# Minibinder variants against ribosomal protein bL25

The target is large ribosomal subunit protein bL25 from Betaproteobacteria.

Target sequence: MAIEVIATKRVLEGTGASRRLRRAGQTPAVVYGAGKEAVSITLDHNTMYYALKTEAFHNEVLELVIDGQKEQVKVAAFQNHPFKQLVLHIDFARV

Starting binder sequence: SSEEAYSIKMYLRNTLERSESPKTVYLTAFELIEFVFEDDEKAVKELKKLMKEIVKIYSAGDKEKAYKLLDKAMKVMEKALQ

Here is the predicted structure of the unmutated complex.
């Protein structure tokens, strides 16, 4: 059974909304690959912070649900803050 | 701090090297810059300008020049994160 990641699509990239994401406990991420255009999404920060600590999250194909629509992805990259409990950004690659 | 700036630089460098599309690099870089430096409008504007140039130069094949500009971006980030 695939690990499910719940996300919301972002349409206003680069508008300064990232400050509100941090206050709302959200993390910015991007989904790309498989010849499709890249999509900006937001994720629940605490859920991602703990999920990124597990081997399964990194090794398995994930079911990414963007506004109710499902895609299969893997974690391609991520950036944590070096000394705060804060996920700065996540890359998902479509499989 | 220097640790923060270095971490972000290496993430951006890896994104340049990994990405098949300049658009993906732009999205990743801009989202990260805004998320980290949003309160510093001057730093955000400067870093976005540098990243646009870095992606163009890297895509044109001059990786050495792109990496030098990325080091410049790291110094801007380091100063903004003091």

All structures and outcomes below are model predictions, and none has been tested by experiment.

1. In silico, the F35Q mutant's affinity is on par with that of the parent sequence (the best design so far, here the starting one). In helix 2 of the binder, F35 lies against target L21, R22, P28, L86 and L88. Glutamine touches target S18 and L88 and hydrogen-bonds to R22 and the L88 backbone. The binder also shifts, gaining hydrogen bonds to target Y32 and D91 while losing contacts with H81 and E37. New polar bonds may offset the lost aromatic packing. F35 stays.

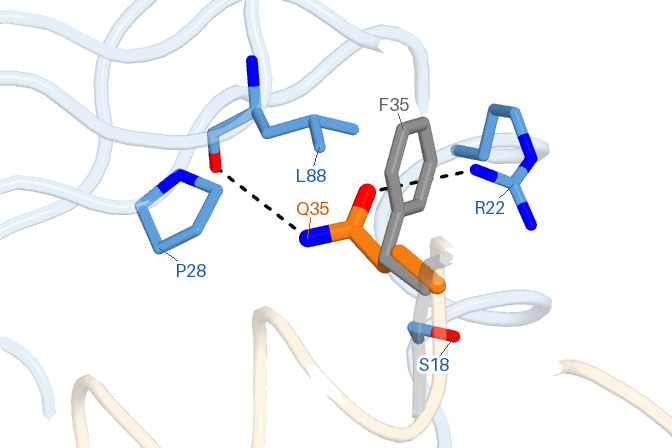
F35Q with the old binder laid onto the new pose, showing the old side chain in gray, the new one in orange and target S18, R22, P28 and L88 in blue. Only one of the repeated predictions is pictured each time, with dashes for its possible hydrogen bonds; only those that persist from model to model count as bonds in the text.

2. For E34H, the predicted consequence for complex formation is a large loss. Binder E34, in helix 2, only grazes target G16 and S18, yet the histidine mutant cannot be placed reliably on the target. Such light contacts do not explain so large an effect.

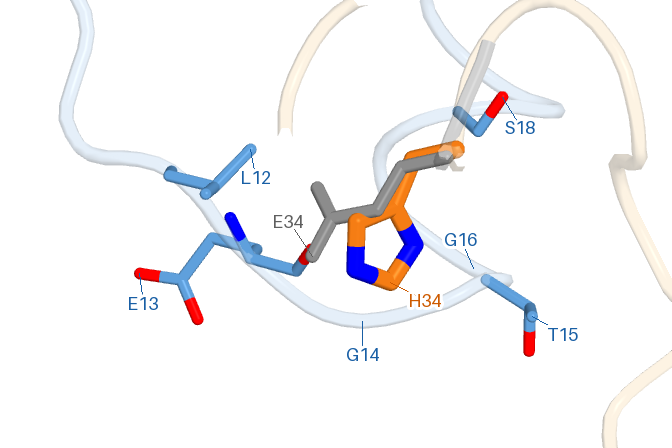
E34H beside target E13, G14, T15, G16 and S18.

3. V36E pushes predicted binding sharply downward. Binder V36, in helix 2, rests against target L88, and with glutamate no dependable complex emerges. A likely reason is the cost of stripping water from a carboxylate next to a leucine side chain, which offers it no polar partner.

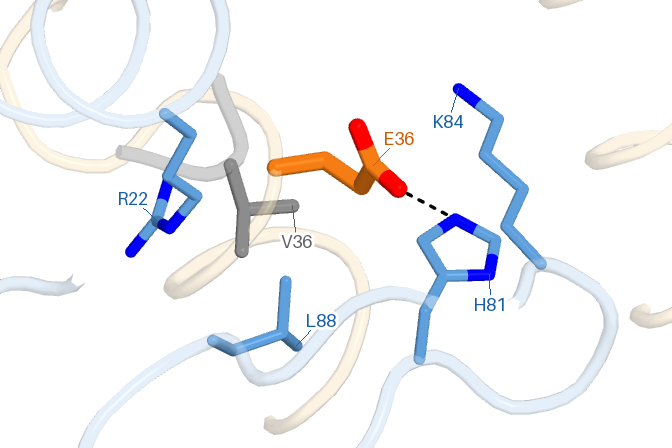
V36E with target R22, H81, K84 and L88.

4. A quick computational pass on T24K suggests that it hurts binding badly. Binder T24 sits early in helix 2, against the ring of target Y32. The lysine mutant has no well-defined binding mode, perhaps because a long, charged side chain cannot fit where the compact threonine does.

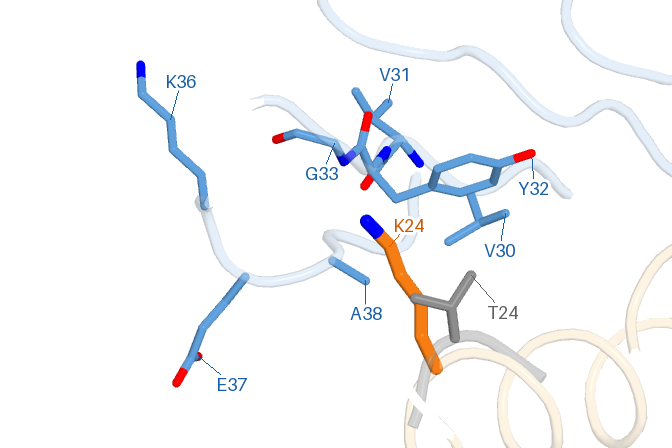
T24K laid onto the parent's pose, near target V30, Y32, E37 and A38.

5. The L32Y mutant's computed affinity declines steeply relative to the parent sequence. Binder L32, in helix 2, makes a leucine-to-leucine contact with target L88, and with tyrosine the docking becomes uncertain. The rigid ring and its hydroxyl may be too large and too polar for this spot.

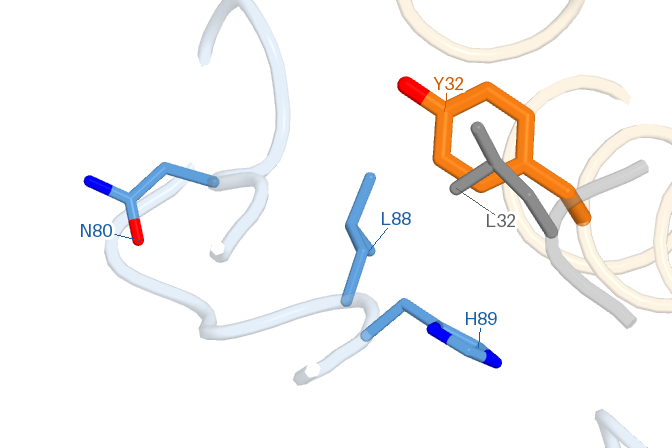
L32Y with target N80, L88 and H89.

6. L27R brings a large predicted loss in complex formation. Binder L27, in helix 2, covers the small nonpolar side chains of target V30 and A38. The arginine mutant finds no convincing fit, plausibly because it brings a charge onto a patch suited to hydrocarbon.

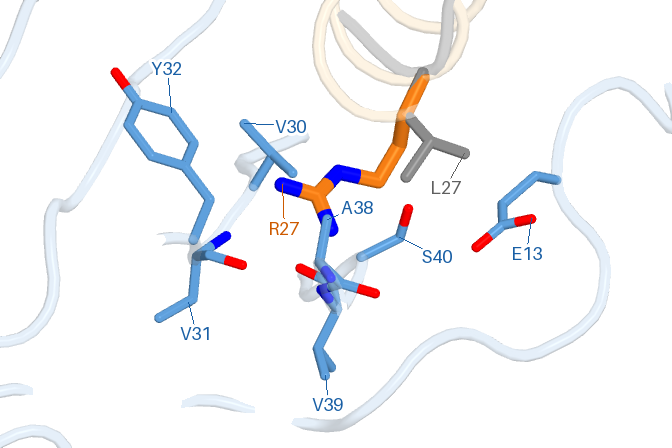
L27R laid onto the parent's pose, near target V30, Y32, A38 and S40.

7. Basically, E34K drives modelled binding far downward. The glancing contacts of binder E34 with target G16 and S18 give way to a complex too uncertain to interpret. Lysine and histidine both remove a negative charge, so that charge may matter near the arginine-bearing target helix, although no direct contact shows this.

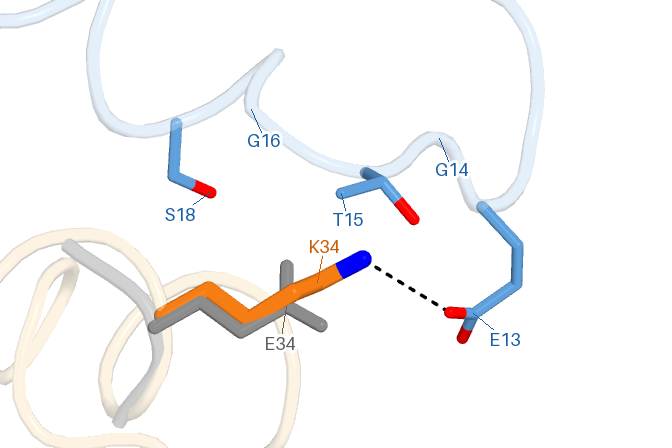
E34K beside target E13, G14, T15, G16 and S18.

8. On a quick pass, Y11F seems to hurt predicted binding severely. Binder Y11, in helix 1, nestles against target A77, F78, Q79 and H89 and hydrogen-bonds to H89 and D91. Phenylalanine lacks only the hydroxyl, yet the mutant has no reliable placement. This suggests that the hydrogen bonds anchor helix 1 in a way the ring alone cannot.

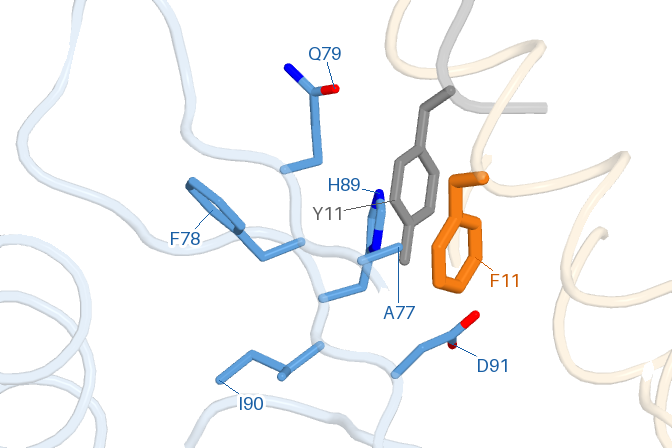
Y11F among target A77, F78, Q79, H89 and D91.

9. In silico, the F35T mutant's affinity falls far below that of the parent sequence. Binder F35 spans the patch around target L21, P28, L86 and L88, whereas threonine yields no trustworthy complex. Since glutamine is tolerated, polarity alone is an unlikely cause. The short, branched threonine probably can neither fill the space nor reach the hydrogen-bond partners that glutamine finds.

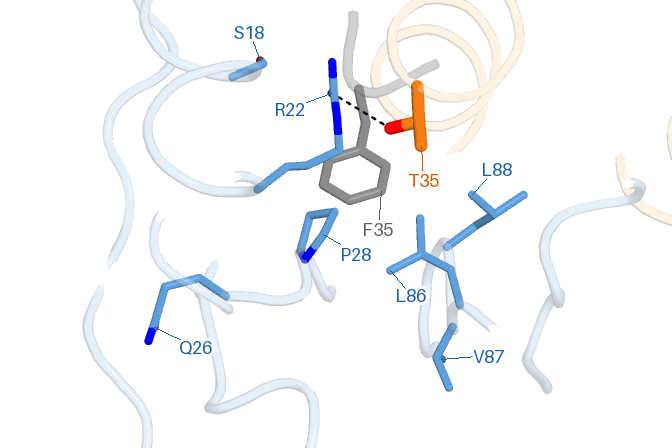
F35T with target S18, R22, P28, L86 and L88.

10. The expected consequence of E38H for complex formation is a loss. Binder E38, in the loop after helix 2, leans on target R19 and hydrogen-bonds to its backbone. With histidine, the binder's position is unresolved. The ring may fit poorly against this target helix, but there are no dependable new contacts to confirm that. The starting design remains the parent sequence.

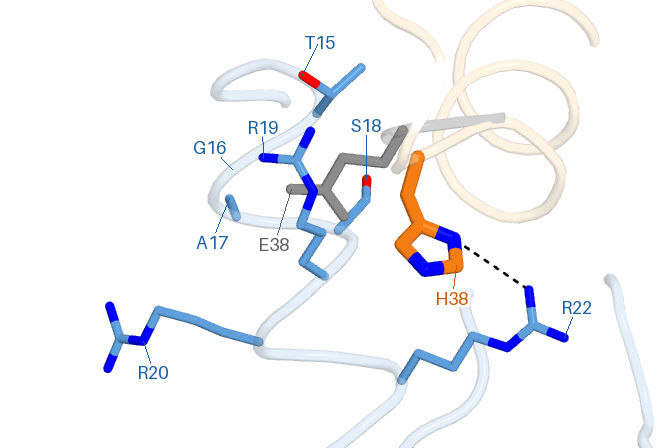
E38H near target T15, S18, R19 and R22.

11. T28I pushes predicted binding strongly upward. Binder T28, in the middle of helix 2, touches target H89; isoleucine keeps that contact and also reaches V30. Replacing a hydroxyl with more hydrocarbon probably fills a nonpolar gap over the target's strands while preserving the branched shape. Elsewhere, binder E31, E34 and E38 pick up contacts with target R10, G16 and R22, respectively, and binder L27 leaves target A38. T28I is carried forward.

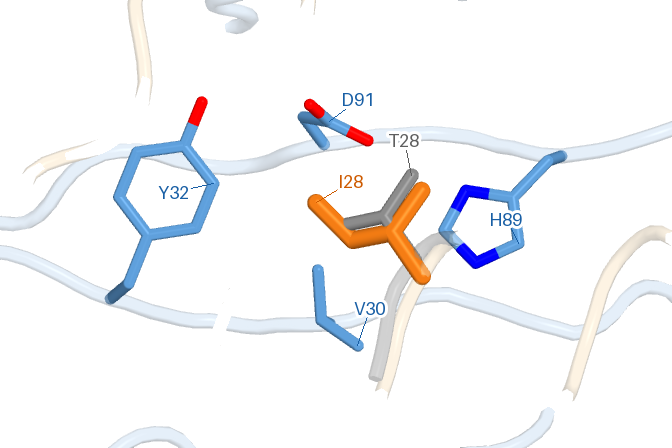
T28I with target V30, Y32, H89 and D91.

12. A quick computational look at S19V suggests that it helps binding. Binder S19, in the loop between helices 1 and 2, has no lasting contact with the target, whereas valine settles against target Y32. Neighbouring binder R18 gains a hydrogen bond to the same tyrosine, although binder E34 lets go of target G16 and S18. A small hydrophobic group against the ring plausibly extends the interface. The parent sequence now carries T28I and S19V.

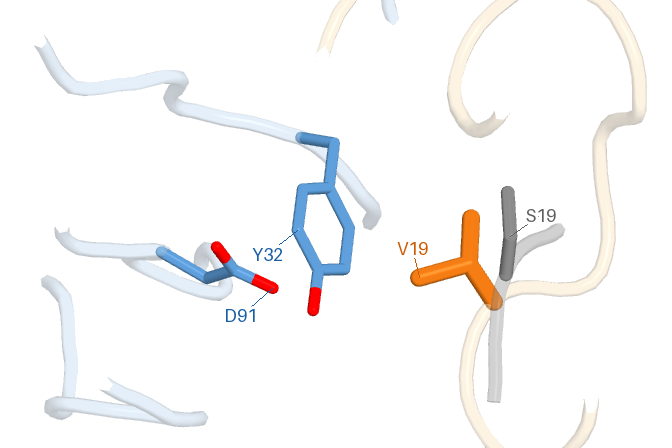
S19V with target Y32 and D91.

13. The T24W mutant's modelled affinity declines greatly relative to the parent sequence. Binder T24 now touches both target Y32 and A38, and tryptophan leaves no credible bound arrangement. Lysine and tryptophan differ in chemistry but are both much larger than threonine, which points to limited room. T24 stays.

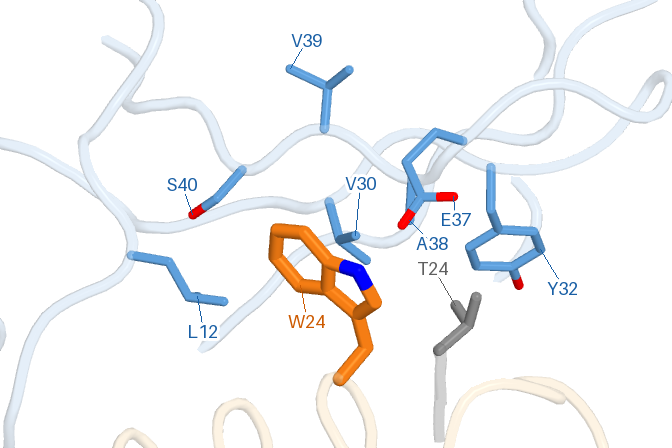
T24W among target V30, Y32, E37, A38 and S40.

14. For E38A, the predicted consequence for complex formation is a gain. In the parent sequence, binder E38 forms a salt bridge with target R22. Alanine gives that up, tucks against target T15 and R19, and hydrogen-bonds to R19 through its own backbone. Binder E34 and E41 gain hydrogen bonds to target G14 and T15, while binder E31 loses target R10 and binder F35 loses target L21. A small side chain may let the loop sit closer, which would also fit the loss with the bulkier histidine. E38A joins the parent sequence.

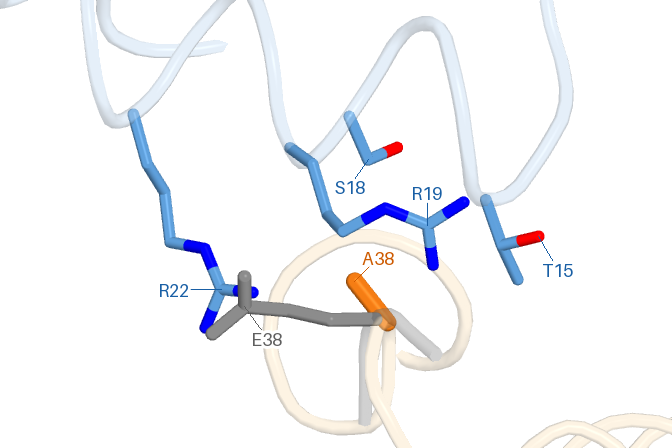
E38A with target T15, S18, R19 and R22.

15. Basically, R18K leaves predicted binding about where it is. Binder R18, in helix 1, makes a salt bridge with target D91 and a hydrogen bond to Y32, while lysine holds no persistent contact. Binder Y11 meanwhile shifts its packing from target A77 and H89 to D91. Either the arginine's bonds add little net stability or the rearrangement compensates. The change is not kept.

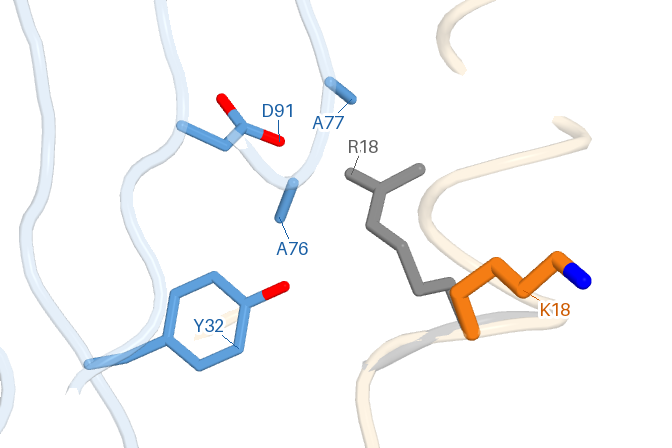
R18K with target Y32, A76, A77 and D91.

16. On a quick pass, V19F seems to hurt computed binding greatly. Both side chains at this binder loop position touch target Y32. With phenylalanine, binder T24 loses target A38 and binder F35 loses target L86, while binder S7 gains a hydrogen bond to target Q79. The larger ring may nudge helix 2 out of place, though these modest differences do not fully explain the drop. V19 stays.

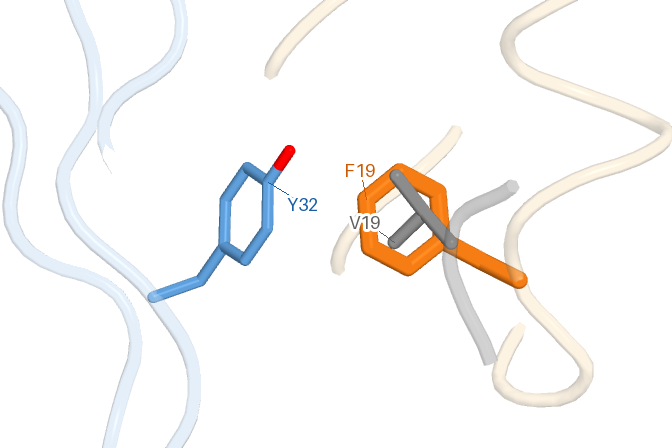
V19F beside target Y32.

17. In silico, the E34R mutant's affinity declines relative to the parent sequence. Binder E34 now touches target G14 and hydrogen-bonds to its backbone. Arginine trades that bond for a salt bridge with target E13 and lies along G14 and T15. Binder F35 also regains target L21, and binder D39 pairs with target R19. These added contacts do not account for the decline, but a preference for negative charge would fit all the replacements tried here. E34 stays.

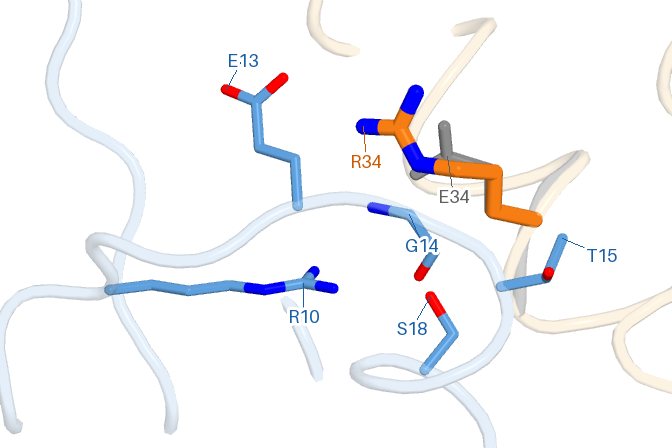
E34R with target R10, E13, G14, T15 and S18.

The best design overall carries S19V, T28I and E38A. It is predicted to bind far better than the starting design, and its interface is modelled with confidence.

Final binder sequence: SSEEAYSIKMYLRNTLERVESPKTVYLIAFELIEFVFADDEKAVKELKKLMKEIVKIYSAGDKEKAYKLLDKAMKVMEKALQ

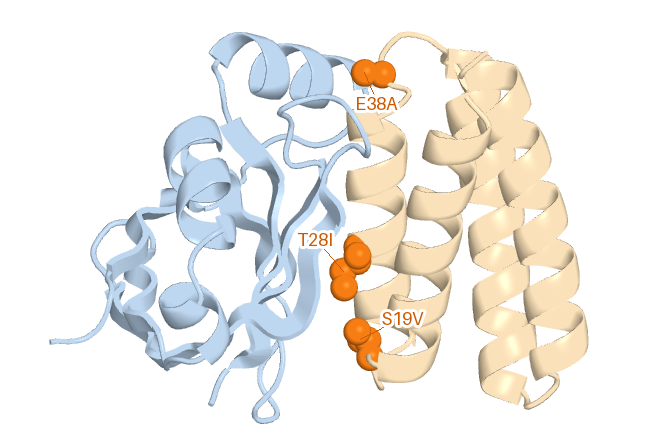
The final complex, with the target in pale blue, the binder in pale orange and the side chains changed by S19V, T28I and E38A as orange spheres.

The predictions favor a binder that lays a nonpolar face of helix 2 across the target's strands. Binder L27 and I28 cover target V30, with I28 also meeting Y32 and H89, and binder L32, F35 and V36 gather around target L88. Isoleucine is much preferred to threonine at position 28. Position 35 appears to need reach, from either phenylalanine or glutamine.

Around this core, the favored binder has tyrosine at 11 to hydrogen-bond with target H89 and D91, and glutamate at 34 beside target G14. Compact side chains suit the edges: valine at 19 and threonine at 24 against target Y32, and alanine at 38 against target T15 and R19. Binder position 18 accepts arginine or lysine. Binder E3, E4, K23 and E31 also touch the target, but no mutant tests their importance.

The predictions disfavor charge at binder positions 27 and 36, bulky side chains at 19 and 24, tyrosine at 32, threonine at 35, histidine at 38, histidine or a positive charge at 34, and loss of the hydroxyl at 11. An extra salt bridge is a poor guide to predicted affinity here, and a close fit of side-chain size to the available space appears to matter more.